Researcher: The target is zinc finger MIZ domain-containing protein 2-like from Neodiprion, possibly just one domain of it.

Target sequence: MFDQLSWKESIEKLLLEGIVSKEKSMARITKILSTNTPNNRIQSEINQDTLELEVMEVELPLKCPLSLTRITIPARGCNCEHIQCFDLQSYVMLNYKVKSWKCPICNKNAGLKDLSVDEYIFEILEITTSMSDVERVVIDLTARWKIKISKPNVIDLTSEGDKDCQIIHSIVNLSLE

The starting design, a 72-residue minibinder: QKEEEFSKEEIIEVFYFIKEYIKELLKKNGNSKETKQAVKFIIKQLMQIYQEYGPDSEEAKKLLNEILDLLN

Predicted complex (target, then binder):
Amino acid sequence: MFDQLSWKESIEKLLLEGIVSKEKSMARITKILSTNTPNNRIQSEINQDTLELEVMEVELPLKCPLSLTRITIPARGCNCEHIQCFDLQSYVMLNYKVKSWKCPICNKNAGLKDLSVDEYIFEILEITTSMSDVERVVIDLTARWKIKISKPNVIDLTSEGDKDCQIIHSIVNLSLE
Amino acid sequence: QKEEEFSKEEIIEVFYFIKEYIKELLKKNGNSKETKQAVKFIIKQLMQIYQEYGPDSEEAKKLLNEILDLLN
């Protein structure tokens, strides 16, 4: 149904008819993360209601890998097996010219009929809109997300008078990561 | 439908569009690892167009070289 549409009209159509709901996106994320667990997490959960195996997390960039700008409308192709999105407008505008329709993340086919807008990631982008220093979030196996603290950059705090003591603690922490 | 062919004018327009796109990426983002990856992906798409439609065009060849020079 995208024949004869301008790129703007195609984006409008996707926003009206091509949204993957938050619930579906979260279920997809959980499935992807569970499949990539290296330690057979499902096996070790028998009789355990403690979530001791919730260490598996993935980072999600909020910048489009094609335009290198923050994603405005997060999109993905139906053939993609990753959580990461690209910016819908950037992708569609490029491919109206280039006509290749390949995902910039996994290189699989992602034509207009294959695209969808991810409502879960859209919500993350909306919540973090005013946080220009947030470039990534972390998503866990239950599809909960949190802001990634950019860096444990506590070096400025060591300018206090007890520098020797704090230098030793910093070195130990650094060597363990 | 069968493949939608690029006319000679369309190929030139695409190459100009890509040249400006890459210039803007480099201007805004510098030559970071992320920028290099984005540019490499875009050039890969452009090379497929060039190989299929562009070798008969001296203007497309000149534009391709100008695009590649942006990486130097």
């Amino acid at each position: 149904m995208f024949d004869q549409l301008s790129w703007k009209e195609s984006i409008e159509k996707l926003l009206l008819e091509g949204i993957v709901s938050k619930e579906k996106s979260m279920a997809r994320i959980t499935k992807i993360l569970s499949t990539n667990t290296p330690n057979n997490r499902i096996q070790s959960e028998i009789n355990q209601d403690t979530l001791e195996l919730e260490v598996m997390e993935v980072e999600l960039p909020l910048k489009c890998p094609l335009s290198l700008t923050r994603i405005t409308i997060p999109a993905r192709g139906c053939n993609c097996e990753h959580i990461q999105c690209f910016d819908l407008q950037s992708y569609v505008m490029l491919n109206y010219k280039v006509k290749s329709w390949k995902c910039p993340i996994c290189n699989k086919n992602a034509g207009l009929k294959d695209l969808s807008v991810d409502e879960y990631i859209f919500e993350i982008l909306e919540i973090t809109t005013s946080m220009s220093d947030v470039e990534r979030v972390v998503i866990d196996l239950t599809a909960r997300w949190k802001i990634k603290i950019s860096k444990p950059n506590v070096i400025d705090l060591t300018s206090e008078g007890d520098k020797d003591c704090q230098i030793i603690h910093s070195i130990v922490n650094l060597s363990l990561e | 439908q069968k493949e939608e062919e690029f006319s000679k004018e369309e190929i030139i327009e695409v190459f100009y569009f890509i040249k400006e796109y890459i210039k803007e990426l480099l201007k805004k983002n510098g030559n970071s690892k992320e920028t290099k990856q984005a540019v490499k992906f875009i050039i890969k798409q452009l090379m497929q167009i060039y190989q299929e439609y562009g070798p008969d065009s001296e203007e497309a060849k000149k534009l391709l070289n100008e695009i590649l020079d942006l990486l130097n």

Where does it sit?

Modeller: On target loops carrying L66, S67, L68 and K99, S100, K102, C103, P104, and on helical residues L94, K97 and V98. The binder mainly uses its first two helices. All structures and binding verdicts here come from computation, not measurement.

Researcher: Each step edits the template, meaning the best design so far. Take K2F and E4Y in the binder's opening loop, where K2 has no steady contact and E4 grazes target K99. If I'm ordering this variant, does it bind better or worse?

Modeller: Better; predicted binding improves, and it becomes the template. F2 lies against target K99 and S100, and Y4 against K99. Lysine has a long hydrocarbon stem, which the rings plausibly cover. The swaps come together, so they share the credit.

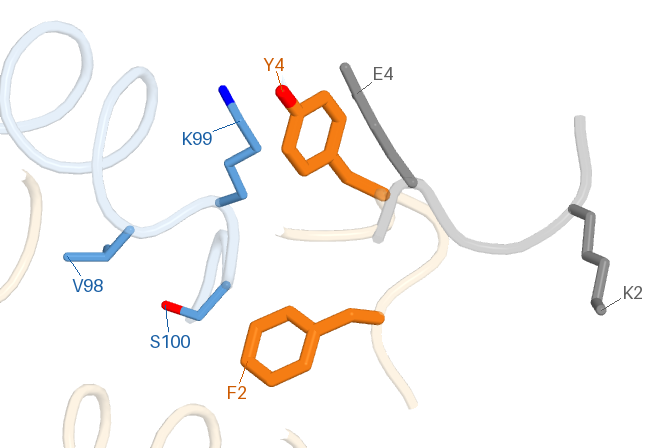
K2F and E4Y by target V98, K99 and S100, with the old binder overlaid on the new pose, old side chains gray, new ones orange and target residues blue. Only one of the repeated predictions is pictured each time, with dashes for its possible hydrogen bonds; only those that persist from model to model count as bonds in the text.

Researcher: Binder F17 rests on target K97, and T35 on target L68. Describe the change in affinity with F17E and T35E.

Modeller: Predicted affinity falls, so the template stays. The pose shifts, E17 forms a salt bridge with K97, and E35 still meets L68. An exposed salt bridge may not repay the loss of a ring, and a charge beside leucine may also cost something.

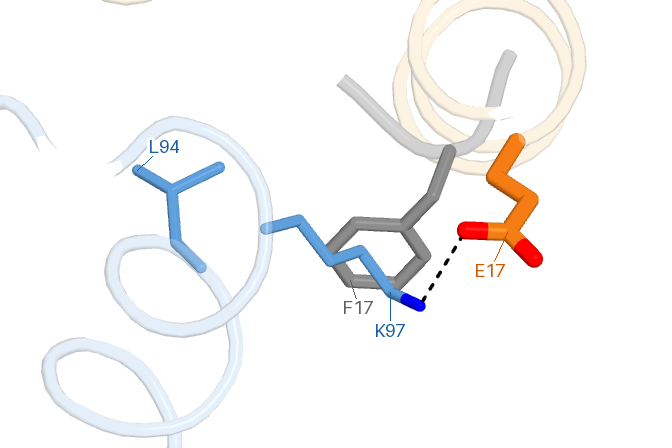
F17E with target L94 and K97.

Researcher: What would you expect from Q45L, Q48E, Q51E and Y53F in helix 2? Q45 hydrogen-bonds to target S100, while the others have no lasting contact.

Modeller: Expect stronger binding, probably; all four carry forward. In a shifted pose, L45 packs against target V98 and S100, E48 brushes K102, E51 hydrogen-bonds to S175, and F53 stays clear. Binder Y21 gains a hydrogen bond to the target's L66 backbone, while binder K36 and K40 reach G161 and I168 near the target's C-terminus. Leucine beside valine makes chemical sense, but no swap is isolated.

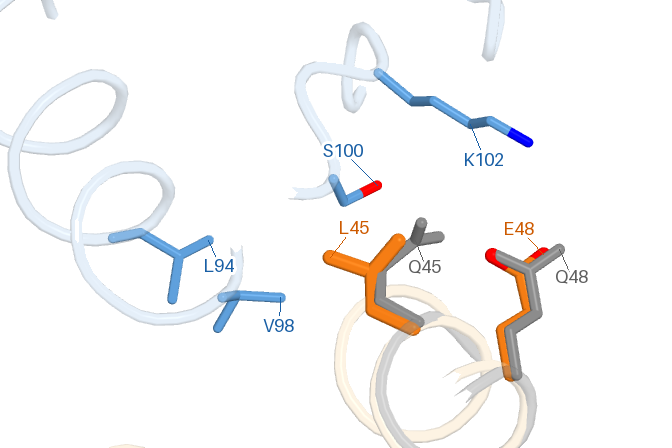
Q45L and Q48E with target L94, V98, S100 and K102, the old binder overlaid on the new pose.

Researcher: Binder F17 now touches target L94 and K97, and I42 touches L66. Would binding be better or worse after F17Y and I42L?

Modeller: Worse, the prediction says. Y17 keeps both partners, but L42 trades L66 for L94. Binder Y21 loses its backbone hydrogen bond, and binder A38 and K36 leave target L68 and G161. Leucine branches farther from the backbone than isoleucine, so it may fit less well against L66.

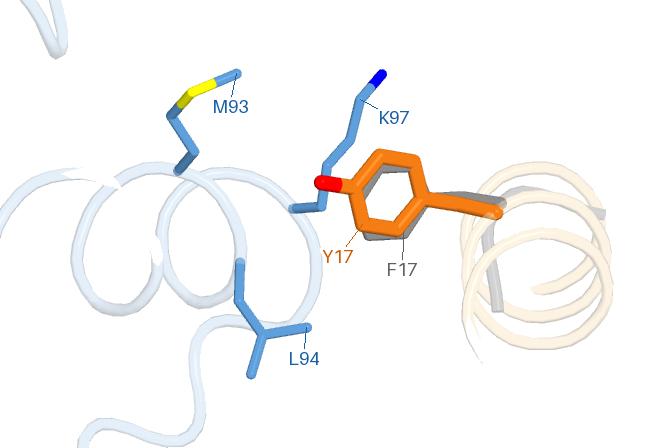
F17Y with target M93, L94 and K97.

Researcher: Now pair F17Y with E34D. F17 again starts on target L94 and K97, and E34 skims target L68. Does this bind more tightly than the template?

Modeller: No, about as tightly in the model, so the template stands. Y17 retains only K97, D34 forms a salt bridge with target K63, and contacts with target I168 and S175 drop away. Tyrosine looks tolerable, which points toward I42L in the previous step, unless D34 is masking a cost.

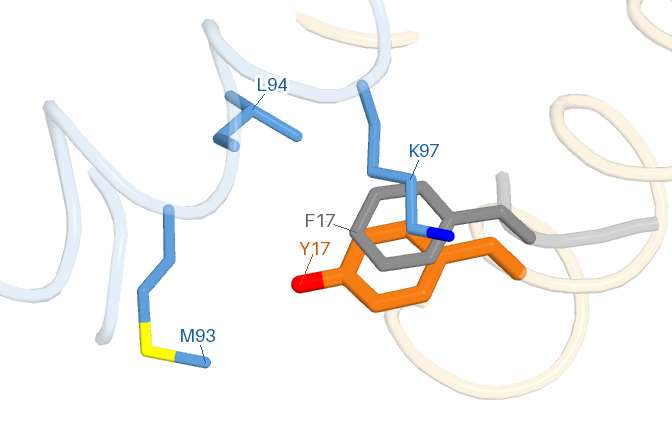
F17Y beside target M93, L94 and K97.

Researcher: Could F6Y, F17L, L25F and L68I give a tighter hold? F6 touches target K99, F17 touches L94 and K97, and L25 touches S67 and target L68. The binder's own L68, in helix 3, meets target H169 and V172.

Modeller: No, a much looser predicted hold. The pose moves, and L17 and I68 have no stable partners. Y6 keeps K99 and adds a hydrogen bond to the V98 backbone, and F25 keeps its neighbours. Losing the ring at 17 again is a plausible cause, though any of the four could contribute.

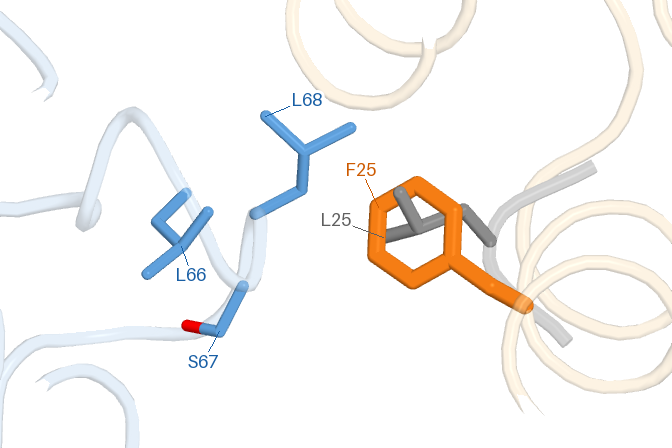
L25F with target L66, S67 and L68.

Researcher: Binder K36 lies on target G161, hydrogen-bonds to its backbone and salt-bridges D162. Binder I49 touches target V98. Would I be ordering a better or worse binder with K36Y and I49P?

Modeller: Neither; predicted binding is about the same, and neither swap is kept. Y36 rests on target G161 and C165, while P49 leaves V98. Binder K40 gains a salt bridge with target D164 and V39 reaches I168, but Y21 and E51 lose their hydrogen bonds. Proline usually strains a helix, so gains may be offsetting losses.

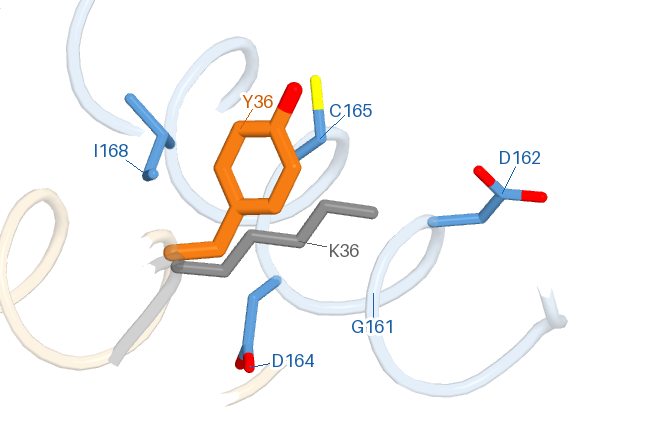
K36Y with target G161, D162, D164, C165 and I168.

Researcher: How does affinity change with E34L and K36S? Binder E34 just reaches target L68, and K36 has those links to G161 and D162.

Modeller: Predicted affinity falls sharply, and the model cannot place the binder reliably. Serine has neither lysine's reach nor tyrosine's surface, and leucine at 34 removes a charge that aspartate preserved. Either might matter, but there are no trustworthy contacts to settle it.

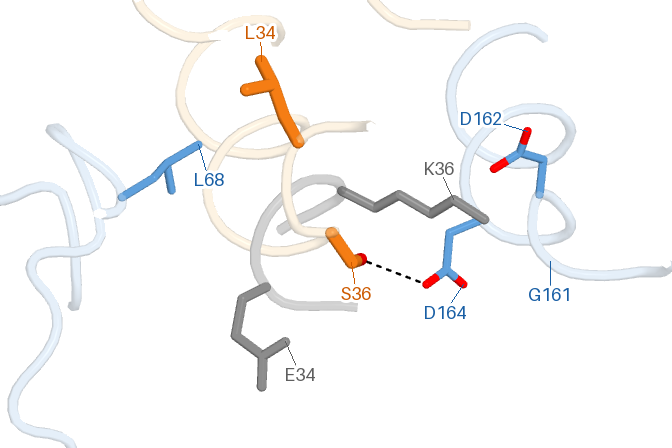
K36S and E34L with target L68, G161, D162 and D164.

Researcher: What should I expect from I49L and L68I? Binder I49 sits on target V98, and binder L68 on H169 and V172.

Modeller: Expect roughly unchanged binding, leaving the template as it is. The pose shifts, L49 only grazes V98, and I68 loses both partners. Binder F17, K36 and A38 also shed contacts. These losses don't explain the even result, but they suggest the helix 3 contacts are dispensable.

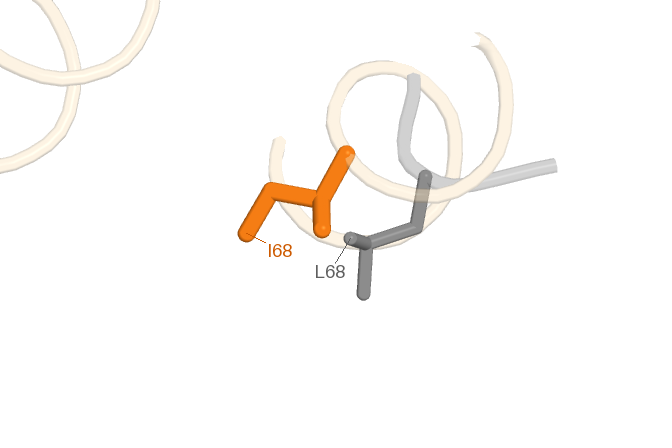
L68I with the old binder overlaid on the new pose and no target residue near enough to draw.

Researcher: Binder Y4 and F6 both lean on target K99. Better or worse after Y4F and F6M?

Modeller: Worse, apparently, as modelled. F4 stays on K99, but M6 makes only glancing contact with V98 and K99, and the binder loses contacts with target G161 and I168. Flexible methionine may cover the lysine less well than a flat ring, although the missing hydroxyl at 4 could matter too.

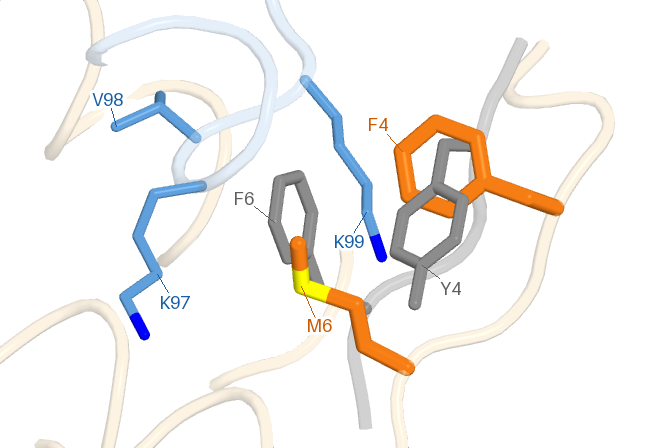
F6M and Y4F with target K97, V98 and K99.

Researcher: Binder M47 touches target V172 and S175, and binder L68 touches H169 and V172. With M47R and L68I, is binding tighter than the template's?

Modeller: Yes, it is predicted to be tighter, and this is the new template. Neither R47 nor I68 holds a steady target contact. The pose shifts, bringing binder A38 onto target L66, while Y21 loses its hydrogen bond, F17 leaves L94 and K36 leaves G161. The contacts don't account well for the gain. Since L68I brings no gain alongside I49L, M47R may be responsible, perhaps because arginine favors solvent over the target's C-terminal stretch.

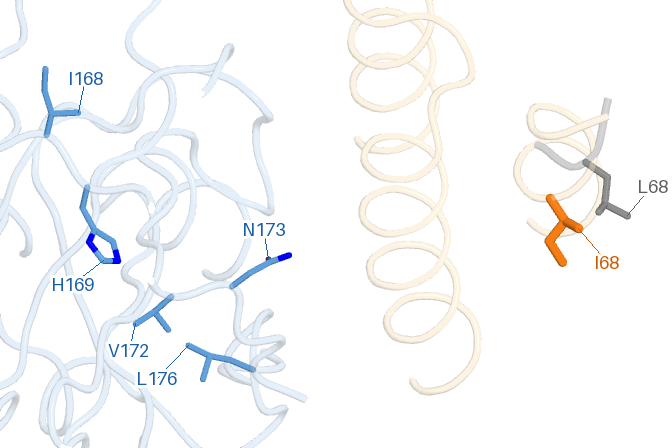
L68I with target I168, H169, V172, N173 and L176.

Researcher: Could Y4E, F17E, L25N and I42M tighten the hold? Those binder residues currently meet target K99, K97, S67 and L66, respectively.

Modeller: No, the predicted hold is far looser, with no reliable pose. Two rings become acids, a leucine turns polar and an isoleucine becomes more flexible. Probably too much packing surface goes at once, and placing acids near lysines doesn't rescue it.

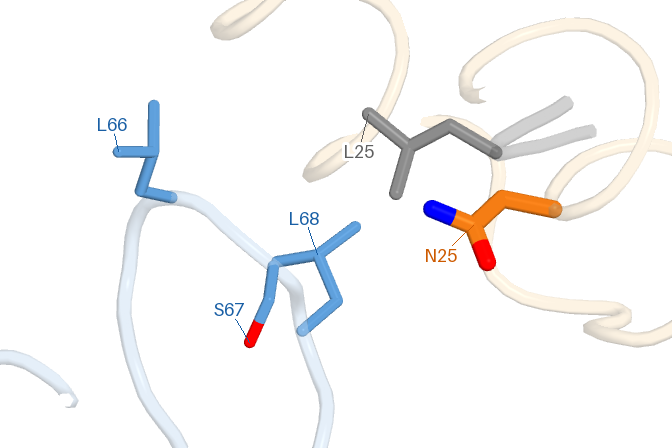
L25N with target L66, S67 and L68, the variant overlaid on the earlier design's pose.

Researcher: Suppose I order E3S with I42L. Binder E3 has no regular partner, and I42 rests on target L66. Better or worse?

Modeller: Much worse; predicted binding drops steeply. The binder adopts a different pose, where neither S3 nor L42 keeps a target contact. I42L has now appeared in two losing variants with different companions, so I infer that isoleucine's shape matters against L66, though it is never swapped alone.

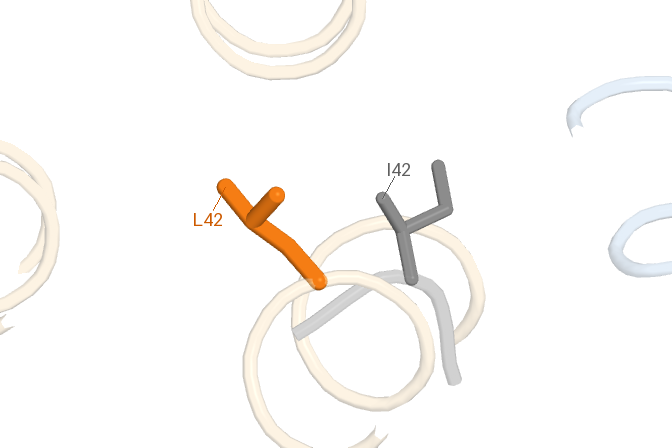
I42L with the old binder overlaid on the new pose and no target residue within drawing range.

Researcher: Describe the effect of F2M, Y4R, Y21S and I49V. Binder F2 covers target K99 and S100, Y4 covers K99, Y21 brushes L66 and S67, and I49 touches V98.

Modeller: Predicted affinity falls a long way, and no dependable pose emerges. Three aromatic rings disappear, and R4 would bring a positive charge near K99. Those seem likelier causes than I49V, since position 49 takes leucine and proline in variants that hold level.

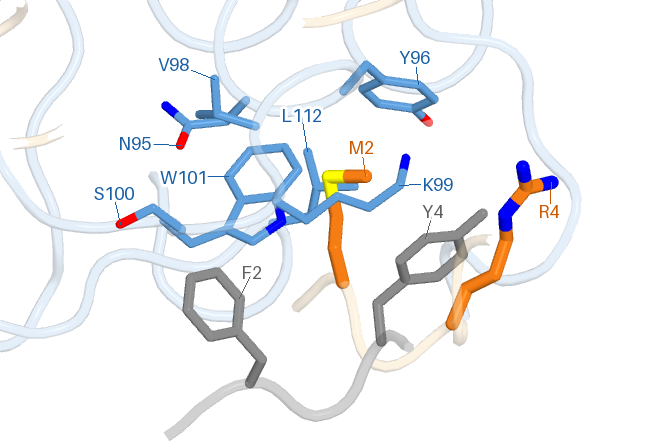
F2M and Y4R with target N95, Y96, V98, K99, S100, W101 and L112, the variant overlaid on the earlier design's pose.

Researcher: And F2T, V14D, F41L and I49L? Binder F2 meets target K99 and S100, V14 meets K97, and I49 meets V98. F41 spans L66, K102, C103 and P104. What do you expect?

Modeller: Expect much weaker binding, likely. The binder sits differently, and none of the four new residues stays in touch with the target. Leucine may be too small to bridge both target loops as F41 does, but the lost ring at 2 and the new charge at 14 are also suspects.

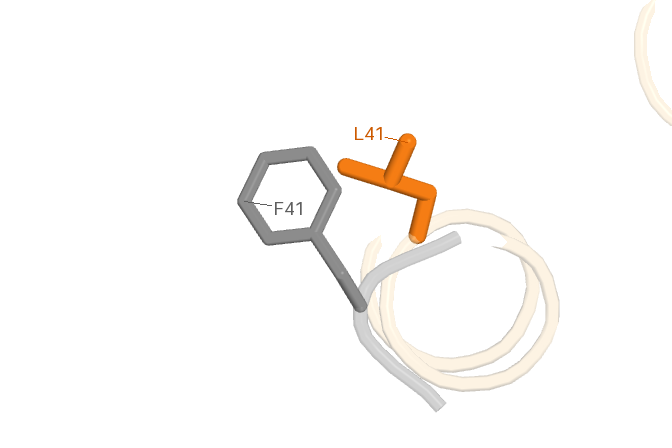
F41L with the old binder overlaid on the new pose and no target residue close enough to show.

Researcher: Which design is best overall?

Modeller: The template carrying K2F, E4Y, Q45L, M47R, Q48E, Q51E, Y53F and L68I. Its predicted binding is far better than the starting design's, and its interface is modelled with confidence.

Its sequence: QFEYEFSKEEIIEVFYFIKEYIKELLKKNGNSKETKQAVKFIIKLLREIYEEFGPDSEEAKKLLNEIIDLLN

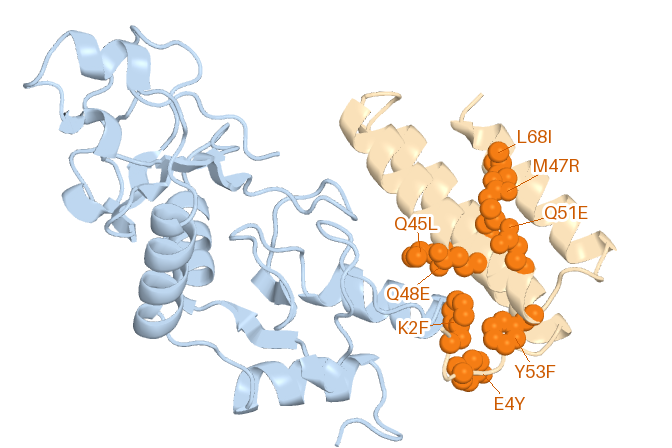
The final complex, with the target pale blue, the binder pale orange and side chains that differ from the start as orange spheres.

Researcher: So what does this target want from a binder?

Modeller: The predictions favor mostly nonpolar cover, even over its lysines. That means aromatic rings at binder positions 2, 4 and 6 around target K99, and a ring at 17 with V14 against K97. Binder I18 and I49 meet target V98, though 49 seems forgiving, and L45 lies on S100. Target L66 takes binder A38, the broad ring of F41 and, preferably, isoleucine at 42. At the edges, binder L25 meets target S67, N29 and T35 meet target L68, and K44 hydrogen-bonds to N107.

The predictions argue against trading those rings for acids or smaller side chains, against leucine at 42, and against combining E34L with K36S. Contacts with the target's C-terminal stretch appear optional. Because every step combines swaps, each preference for a single position remains an inference.